Scientist: The target is a rhodanese-related sulfurtransferase from an unclassified Hydrogenobaculum; the sequence may be one domain of it.
Target: MLKHTKTLLDVRMDKKEFDVDKVMDMFCCKEYIYIPFDEIVDNENLEYMLDKSKEYFVVCNSGNKSKYVVDMLNSLGFKAFNIEGGLKGLLEDDKLNVS
Starting antibody, heavy then light: VH: QVQLVQSGAEVKKPGSSVKVSCKASGGTFSRYSIGWVRQAPGQGLEWVGSVILTDGTANYARKFQGRVTITADKSSNIAYMELTSLRFEDTAVYYCARLLKPYIYTRDSIRYALLNVWGQGTTVTVSS VL: QSALTQPPSASGSPGQSVTISCTGTYNDVGLLNGISWYQQHAGKVPKLMIFEVRRRPSGVPDRFSGSKSGNTASLTVSGLQAEDEADYYCSSYDGSTDTVVFGGGTKLTVL

In silico complex, binder last:
């Protein structure tokens, strides 16, 4: 009932592959969605692509663009959290930082 | 607000062709696809096909394969649907709509489709 | 195989609930995960009422709800009002052909 689906939201502009299942498991995410930064900013269709009942863990390469996206999504009423350090920082750090 | 405005009604003879236009205004046309749906008098909705605006890739329902061409002009935000070798049963209202196909990766992967903005429709009448 | 089957008609009295079914074929079990529902009043363009089985666009009243069970998706209209009289179409995405599929439509009459 009060369980929220956690979704990994990848906003990278490049499409280099990574182990999606591993990163999803690190954050206990059940879903993965890719919407590049230039498509998610100022997108009038977000209500059809994202769900306010879910929690979004937003990732990019270094964390800068994902922080911008997190701030934007939260201002629109979504529940978004930045993955600090992006994929680069995540792969170099044994622990998960979600702050 | 995004609006889709279609070209006016057409009366055509059997064997001829029709080209219907669909102009997007008030939004970002190039990020998404345009789908085409028709409805014969008193009948249900029928999928014709779509075009991906960013690369021009089109897909057609099997029933229309070989007779339909769907294109987009990214610079003007206009999509087109051309249907050739017209028959009496092609008499219908032809709608364009903004097509979204979200994809959610899970172990079971989900892709769904929705048409969230519709044009006003273009009546095409095929009559001798 | 990828056909979506709807009853041709449904009816109810004001204030009641009506459920419209949309049944997929055995070979397209996943087809129902992404069901959308469209409302079309006579002489008007279709309007998206439900997407992703149960989600409502902004502006659609919460008396419209969607669900699925097995091979059947359902649209439920509760607190039925006269303006709910319309045709209703279910729709899904067929990944094997990369096409959109519509059900045959259900004419809802408010008695």
């Amino acid at each position: 009932m009060l369980k929220h689906t956690k979704t990994l939201l990848d906003v990278r502009m490049d499409k280099k592959e990574f182990d999606v299942d591993k990163v999803m498991d690190m954050f206990c995410c059940k879903e993965y969605i890719y919407i590049p930064f230039d498509e998610i900013v100022d997108n009038e269709n977000l209500e059809y692509m994202l769900d306010k009942s879910k929690e979004y863990f937003v990732v990019c390469n270094s964390g800068n663009k994902s922080k911008y996206v997190v701030d934007m999504l939260n201002s629109l009423g979504f529940k978004a959290f930045n993955i600090e350090g992006g994929l680069k920082g995540l792969l170099e750090d044994d622990k998960l930082n979600v702050s | 607000q995004v609006q889709l405005v279609q070209s006016g009604a057409e009366v055509k003879k059997p064997g001829s062709s029709v080209k219907v236009s669909c102009k997007a205004s008030g939004g970002t046309f190039s990020r998404y696809s345009i789908g085409w749906v028709r409805q014969a008098p008193g009948q249900g909705l029928e999928w014709v096909g779509s075009v991906i605006l960013t690369d021009g890739t089109a897909n057609y329902a099997r029933k229309f394969q070989g007779r339909v061409t769907i294109t987009a002009d990214k610079s003007s935000n206009i999509a087109y649907m051309e249907l050739t070798s017209l028959r009496f049963e092609d008499t219908a209202v032809y709608y364009c709509a903004r097509l979204l196909k979200p994809y959610i990766y899970t172990r079971d992967s989900i892709r769904y489709a929705l048409l969230n903005v519709w044009g006003q429709g273009t009546t095409v009448t095929v009559s001798s | 195989q990828s056909a979506l089957t709807q009853p041709p008609s449904a009816s109810g009295s004001p204030g009641q609930s009506v459920t419209i079914s949309c049944t997929g074929t055995y070979n397209d079990v996943g087809l129902l995960n992404g069901i959308s529902w469209y409302q079309q009043h006579a002489g008007k363009v279709p309007k998206l009422m439900i997407f992703e089985v149960r989600r409502r666009p902004s502006g659609v009243p919460d008396r419209f709800s969607g669900s699925k069970s097995g091979n059947t998706a359902s649209l439920t209209v509760s607190g039925l009002q006269a303006e709910d009289e319309a045709d209703y179409y279910c729709s899904s995405y067929d990944g094997s052909t990369d096409t959109v599929v519509f059900g045959g439509g259900t004419k809802l009459t408010v008695l």
Structures and binding outcomes alike are computed, so however plausible they look, none is a measurement. Residues are numbered sequentially along each chain. The first design combines heavy I104L, in CDR-H3, with light F51D, in the framework. How does it fare against the starting antibody, our first reference?

Colleague: It is predicted to be strongly damaging, so the reference stays. There, heavy I104 packs against target E31 and I33, and light F51 against target Y48. The new model is too uncertain to show what replaces those contacts. One plausible inference is that F51D costs affinity by putting a charge where an aromatic ring met Y48, but the two substitutions aren't separated.

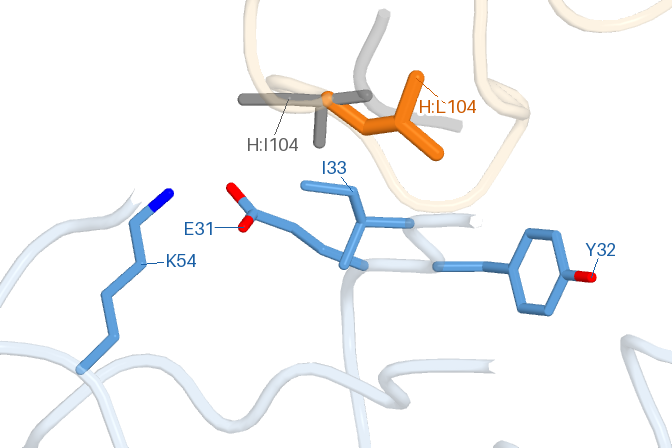
Close-up of heavy I104L, with the old side chain in gray, the new one in orange and target residues E31, Y32, I33 and K54 in blue. Dashes in these pictures mark polar contacts in a single prediction; some don't hold up in repeat predictions, and the text doesn't count them.

Scientist: Next, two CDR-H3 substitutions together, heavy Y105E + Y112H. What happens?

Colleague: The calculation disfavors the pair, and the reference is unchanged. Y105 packs on target V20, D21, M24 and Y32, hydrogen-bonds to D21, and pairs backbone to backbone with Y32. E105 keeps the pairing and the Y32 packing but loses the rest. H112 loses Y112's hydrogen bond to the backbone of Y48. Heavy R107 gains a salt bridge with target E31, though it also sits near the like-charged K54. A likely factor is that E105 brings negative charge towards D21.

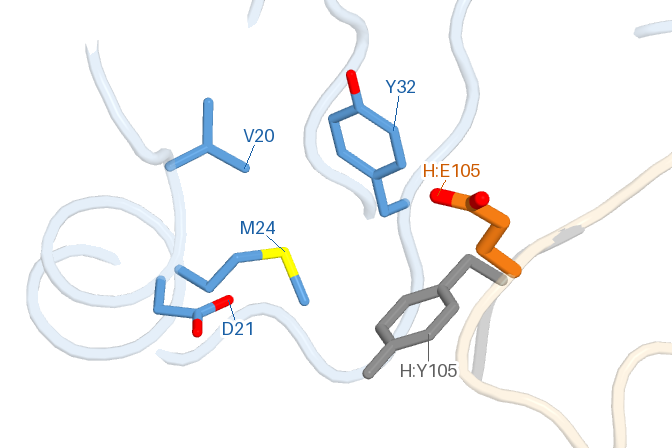
Close-up of heavy Y105E with target residues V20, D21, M24 and Y32.

Scientist: Staying in CDR-H3, what about heavy R107F + N116Q?

Colleague: This design is predicted to bind much more weakly than the reference, which stands. Q116 preserves what N116 does, a hydrogen bond to target N45 and packing on Y48. R107 only grazes D21, M24 and D25, and F107 touches nothing steadily. Elsewhere, heavy V2 loses its packing on E44, R98 its hydrogen bond to N45, and I104 its packing on E31. Losing a positive charge near acidic D21 and D25 may contribute.

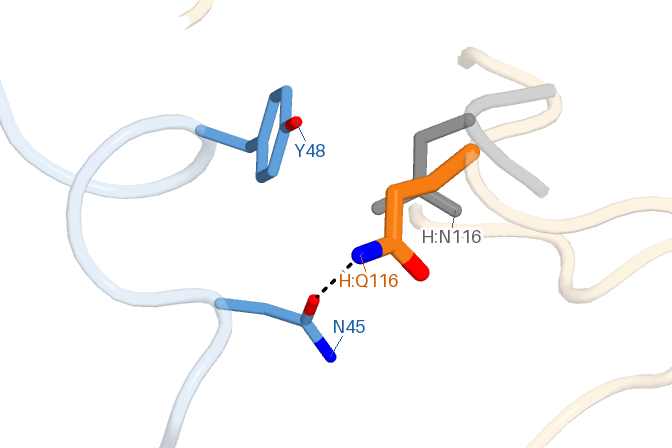
Close-up of heavy N116Q with target residues N45 and Y48.

Scientist: Now heavy S30K, in CDR-H1, with heavy P102F, in CDR-H3. Where does that land?

Colleague: It is predicted to be advantageous, and both substitutions carry forward into a new reference. S30 has no steady contact, whereas the K30 side chain hydrogen-bonds to the backbone of target D38 and V41 and packs on N43. P102 merely brushes Y48; F102 packs on Y48 and M49. Heavy V2 loses its packing on E44. The inference is that a long polar side chain and a large aromatic one each reach surface that the smaller residues left unused, though their shares of the gain are unknown.

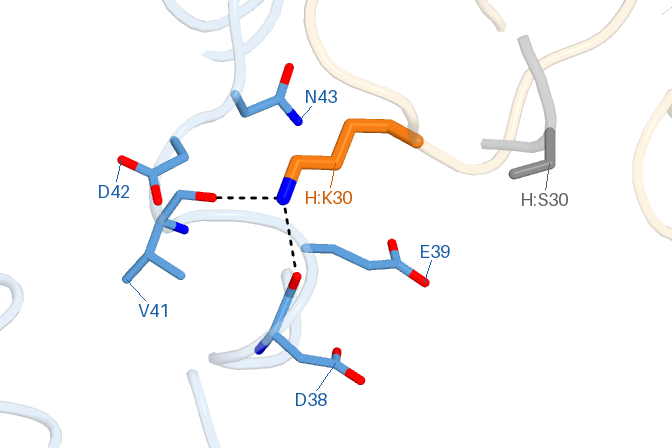
Close-up of heavy S30K, the old binder laid onto the new pose, with target residues D38, E39, V41, D42 and N43.

Scientist: On that new reference, heavy F29Y, in CDR-H1, joins heavy I104V, in CDR-H3. Better or worse?

Colleague: Worse, by prediction, so K30 and F102 remain in an otherwise unaltered reference. That may surprise, because contacts appear: Y29 packs on target E39 and N43 and makes a backbone hydrogen bond to E44, heavy T28 hydrogen-bonds to E44, and V104 packs on I33 as well as E31, where I104 now packs on E31 alone. But K30 loses both its hydrogen bonds, to the backbone of D38 and V41. Perhaps the new contacts don't repay that loss.

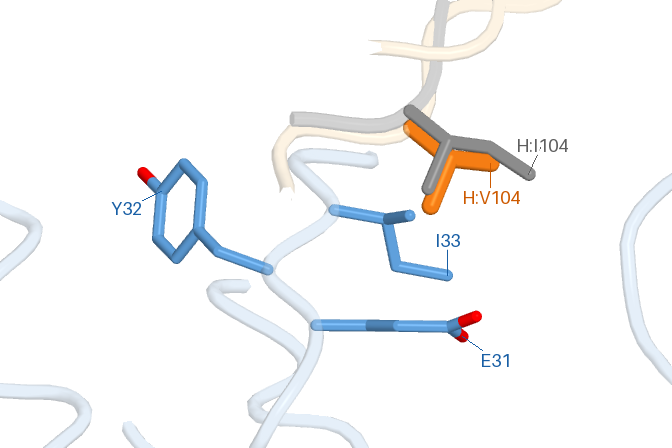
Close-up of heavy I104V with target residues E31, Y32 and I33.

Scientist: Heavy R98M + Y105Q, both in CDR-H3?

Colleague: The calculation disfavors this design too, and the reference holds. R98 forms a salt bridge with target E44 and a hydrogen bond to N45; M98 has only slight contact with N45. Q105 keeps the backbone pairing and packing at Y32 but loses V20, D21 and M24. K30 also drops its hydrogen bond to V41. Uncharged M98 cannot replace the salt bridge, which probably hurts, but Q105 may matter as much.

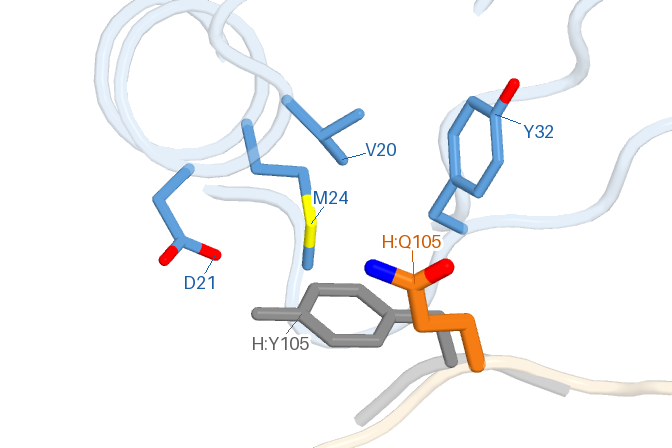
Close-up of heavy Y105Q with target residues V20, D21, M24 and Y32.

Scientist: Then heavy Y103P, in CDR-H3, with light G95A, in CDR-L3?

Colleague: Predicted to be severely damaging; nothing carries forward. Y103 lightly touches target Y32 and I33, and P103 touches nothing steadily. Position 95 has no steady contact either way. The larger changes are next door: heavy I104 loses its packing on E31, and Y105 loses V20 and its hydrogen bond to D21. Losing a large aromatic side chain at 103 may unsettle its neighbors, but that is a guess.

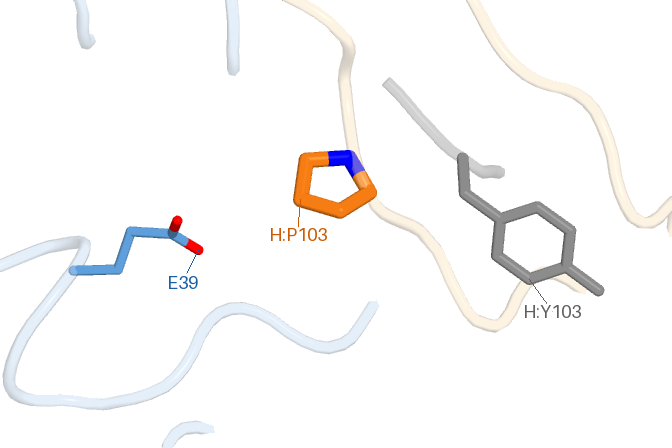
Close-up of heavy Y103P, the old binder laid onto the new pose, with target residue E39.

Scientist: Heavy Y105I, in CDR-H3, alongside light S58K, in CDR-L2?

Colleague: Much weaker binding is predicted, and the reference survives. I105 retains the backbone pairing and packing at target Y32, but not V20, D21 or M24. Light S58 makes two hydrogen bonds to E47, one through its backbone; K58 makes neither and has only marginal contact. Isoleucine, greasy and smaller than tyrosine, has no polar group to offer D21, a probable part of the cost.

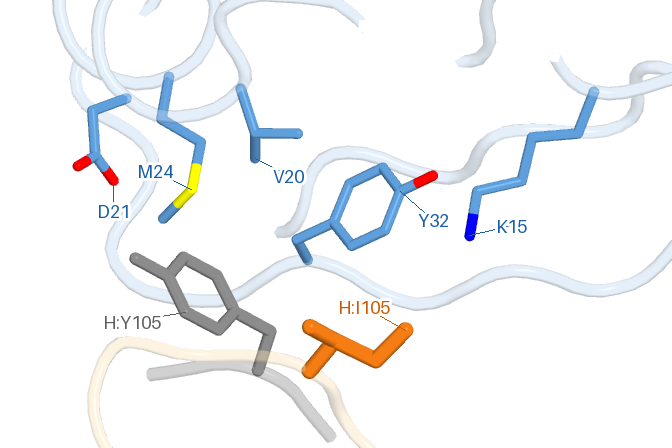
Close-up of heavy Y105I with target residues K15, V20, D21, M24 and Y32.

Scientist: Heavy N116R, in CDR-H3, plus light R55Y, in CDR-L2?

Colleague: That is strongly disfavored, leaving the reference in place. N116 hydrogen-bonds to target N45 and packs on Y48. Light R55 does more: its side chain hydrogen-bonds to the backbone of E47 and L50, and it packs on D51 and forms a salt bridge with it. The new pose is not reliable enough to compare contacts. Still, neutral Y55 cannot make a salt bridge with D51, a reasonable suspect.

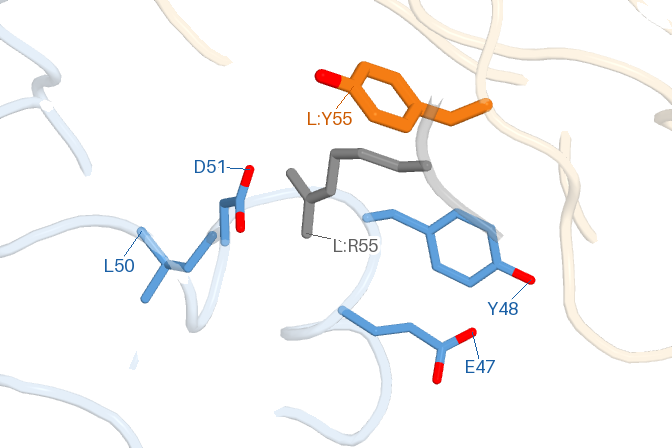
Close-up of light R55Y with target residues E47, Y48, L50 and D51.

Scientist: Heavy R107Y, in CDR-H3, with light S58H, in CDR-L2?

Colleague: Again a large predicted loss, and no new reference. Position 107 lacks steady contact before and after. H58 gives up both of S58's hydrogen bonds to target E47 and barely meets it, while heavy K30 loses its hydrogen bond to D38. The larger histidine may fit poorly beside E47, but the contacts don't fully account for so large a drop.

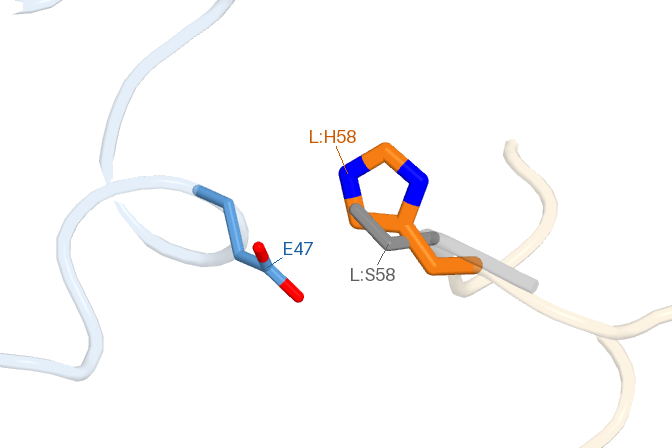
Close-up of light S58H with target residue E47.

Scientist: Heavy L100M + Y105A, both in CDR-H3?

Colleague: Predicted to bind far more weakly, so the reference persists. M100 packs on target N45 and Y48 just as L100 does. A105 keeps the backbone pairing and packing at Y32 but loses V20, D21 and M24, and K30 loses V41. Alanine is probably too small to fill tyrosine's place, though M100 isn't cleared by its matching contacts.

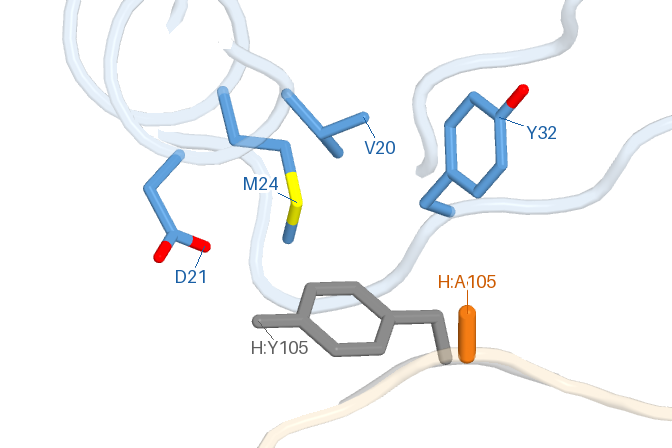
Close-up of heavy Y105A with target residues V20, D21, M24 and Y32.

Scientist: Heavy R98Q, in CDR-H3, and light S58F, in CDR-L2?

Colleague: The calculation ranks it below the reference, which stays. Q98 loses the salt bridge with target E44 and keeps only a faint touch on N45. F58 retains the backbone hydrogen bond to E47 but not the other one. Heavy T28 gains a hydrogen bond to E44, and F29 packs on E39 and N43, while K30 loses both its hydrogen bonds and light L48 its packing on Y48. Glutamine is polar but uncharged, so the lost salt bridge may weigh here.

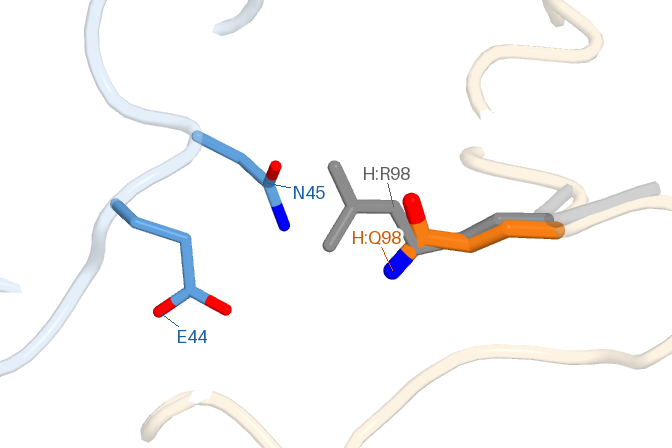
Close-up of heavy R98Q with target residues E44 and N45.

Scientist: Two CDR-L2 substitutions now, light E52K + S58K?

Colleague: Predicted to be heavily damaging; the reference is kept. E52 lightly touches target K54, while the K52 side chain hydrogen-bonds to the backbone of Y48 and M49. K58, however, has no steady contact, losing both hydrogen bonds to E47, and heavy K30 loses V41. K52's gain evidently doesn't rescue the pair, but its own effect stays hidden.

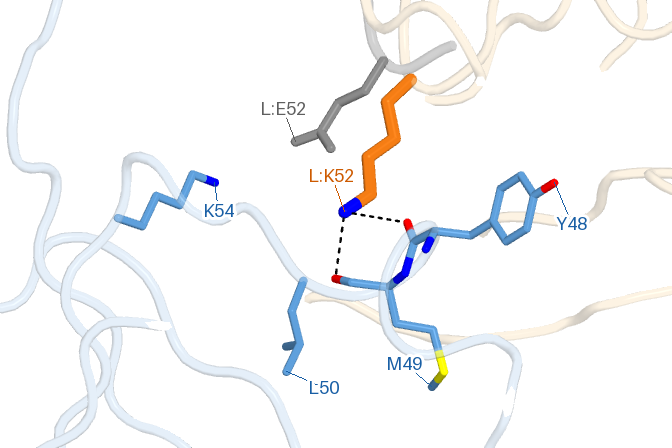
Close-up of light E52K with target residues Y48, M49, L50 and K54.

Scientist: Heavy T28G, in CDR-H1, with light S58P, in CDR-L2?

Colleague: Tolerated: predicted binding is about the same, and without a gain the reference doesn't change. Yet T28's hydrogen bonds, to the backbone of target D42 and to E44, vanish with G28, and P58 only skims E47 and Y48. The contacts don't explain such a mild result. It does suggest that losing S58's hydrogen bonds isn't always costly.

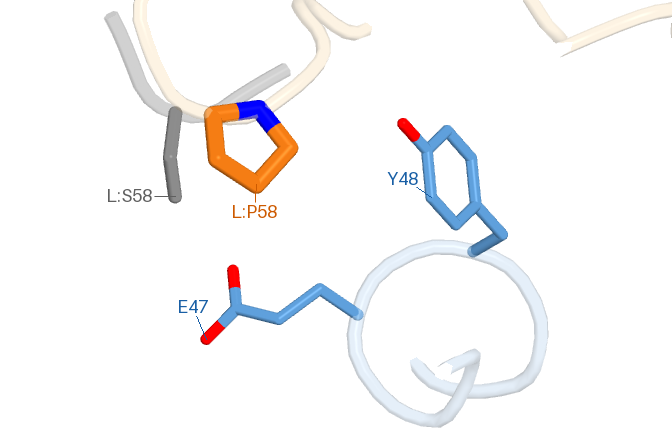
Close-up of light S58P with target residues E47 and Y48.

Scientist: And heavy D108P, in CDR-H3, with light G34Y, in CDR-L1?

Colleague: This one is favored by the calculation and becomes the reference, with both substitutions kept. Neither position has steady target contact before or after. The one listed gain is a backbone hydrogen bond from heavy R31 to target E39, which hardly explains the improvement.

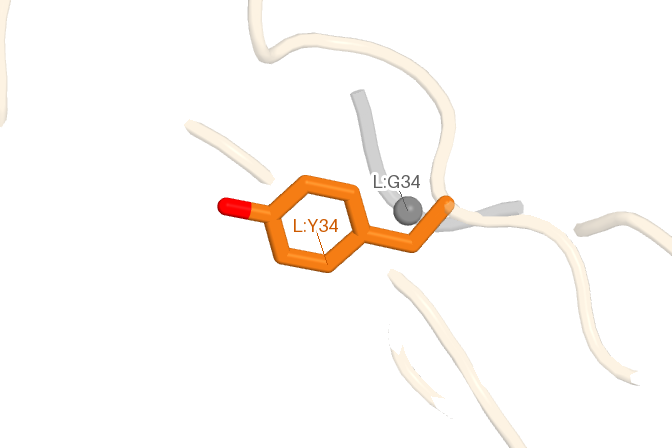
Close-up of light G34Y, with no target residue close enough to be drawn.

Scientist: Which sequence does that leave as the overall best?

Colleague: The current reference, carrying heavy S30K + P102F + D108P and light G34Y. It is predicted to bind far more tightly than the starting antibody, with a confident modelled interface.
Final antibody, heavy then light: VH: QVQLVQSGAEVKKPGSSVKVSCKASGGTFKRYSIGWVRQAPGQGLEWVGSVILTDGTANYARKFQGRVTITADKSSNIAYMELTSLRFEDTAVYYCARLLKFYIYTRPSIRYALLNVWGQGTTVTVSS VL: QSALTQPPSASGSPGQSVTISCTGTYNDVGLLNYISWYQQHAGKVPKLMIFEVRRRPSGVPDRFSGSKSGNTASLTVSGLQAEDEADYYCSSYDGSTDTVVFGGGTKLTVL

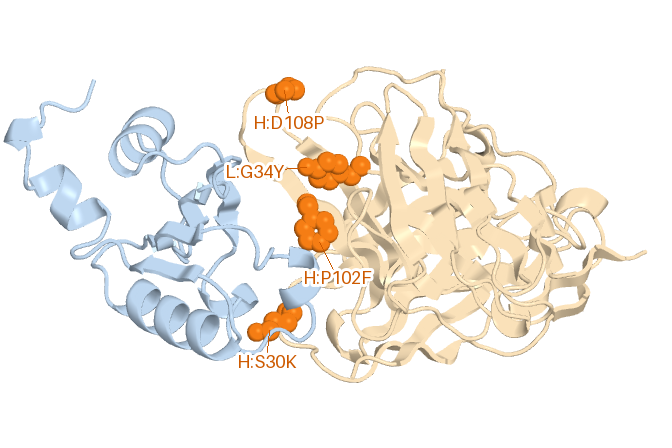
The whole final complex, target in pale blue and binder in pale orange, with the side chains that differ from the start as orange spheres.

Scientist: So what does this target want from a binder?

Colleague: The predictions favor a large aromatic residue with a polar group at heavy 105, reaching V20, D21 and M24. E, Q, I and A all lose that reach and all rank lower, though always with a partner substitution. Around target Y48, they favor packing from heavy L100, F102 and L114 and light L48, F51 and P57.

The target's rim is rich in acidic residues, which suits positive or hydrogen-bonding side chains: heavy K30 at the D38 and V41 backbone, and light R55 at D51. Heavy R98 is less certain: M and Q both rank worse, yet its salt bridge is absent from the final interface. Heavy N116 is best left alone, since even Q, with the same contacts, sits in a poor design. So is heavy I104, where L and V both appear in losing pairs.

At light 58, the predictions favor small residues: S is kept and P tolerated, while K, H and F appear only in weaker designs. Avoid acidic side chains facing D21, and don't judge a substitution by its new contacts alone. Because every design changes two positions, these remain leanings, and whether any of these antibodies really binds is unknown.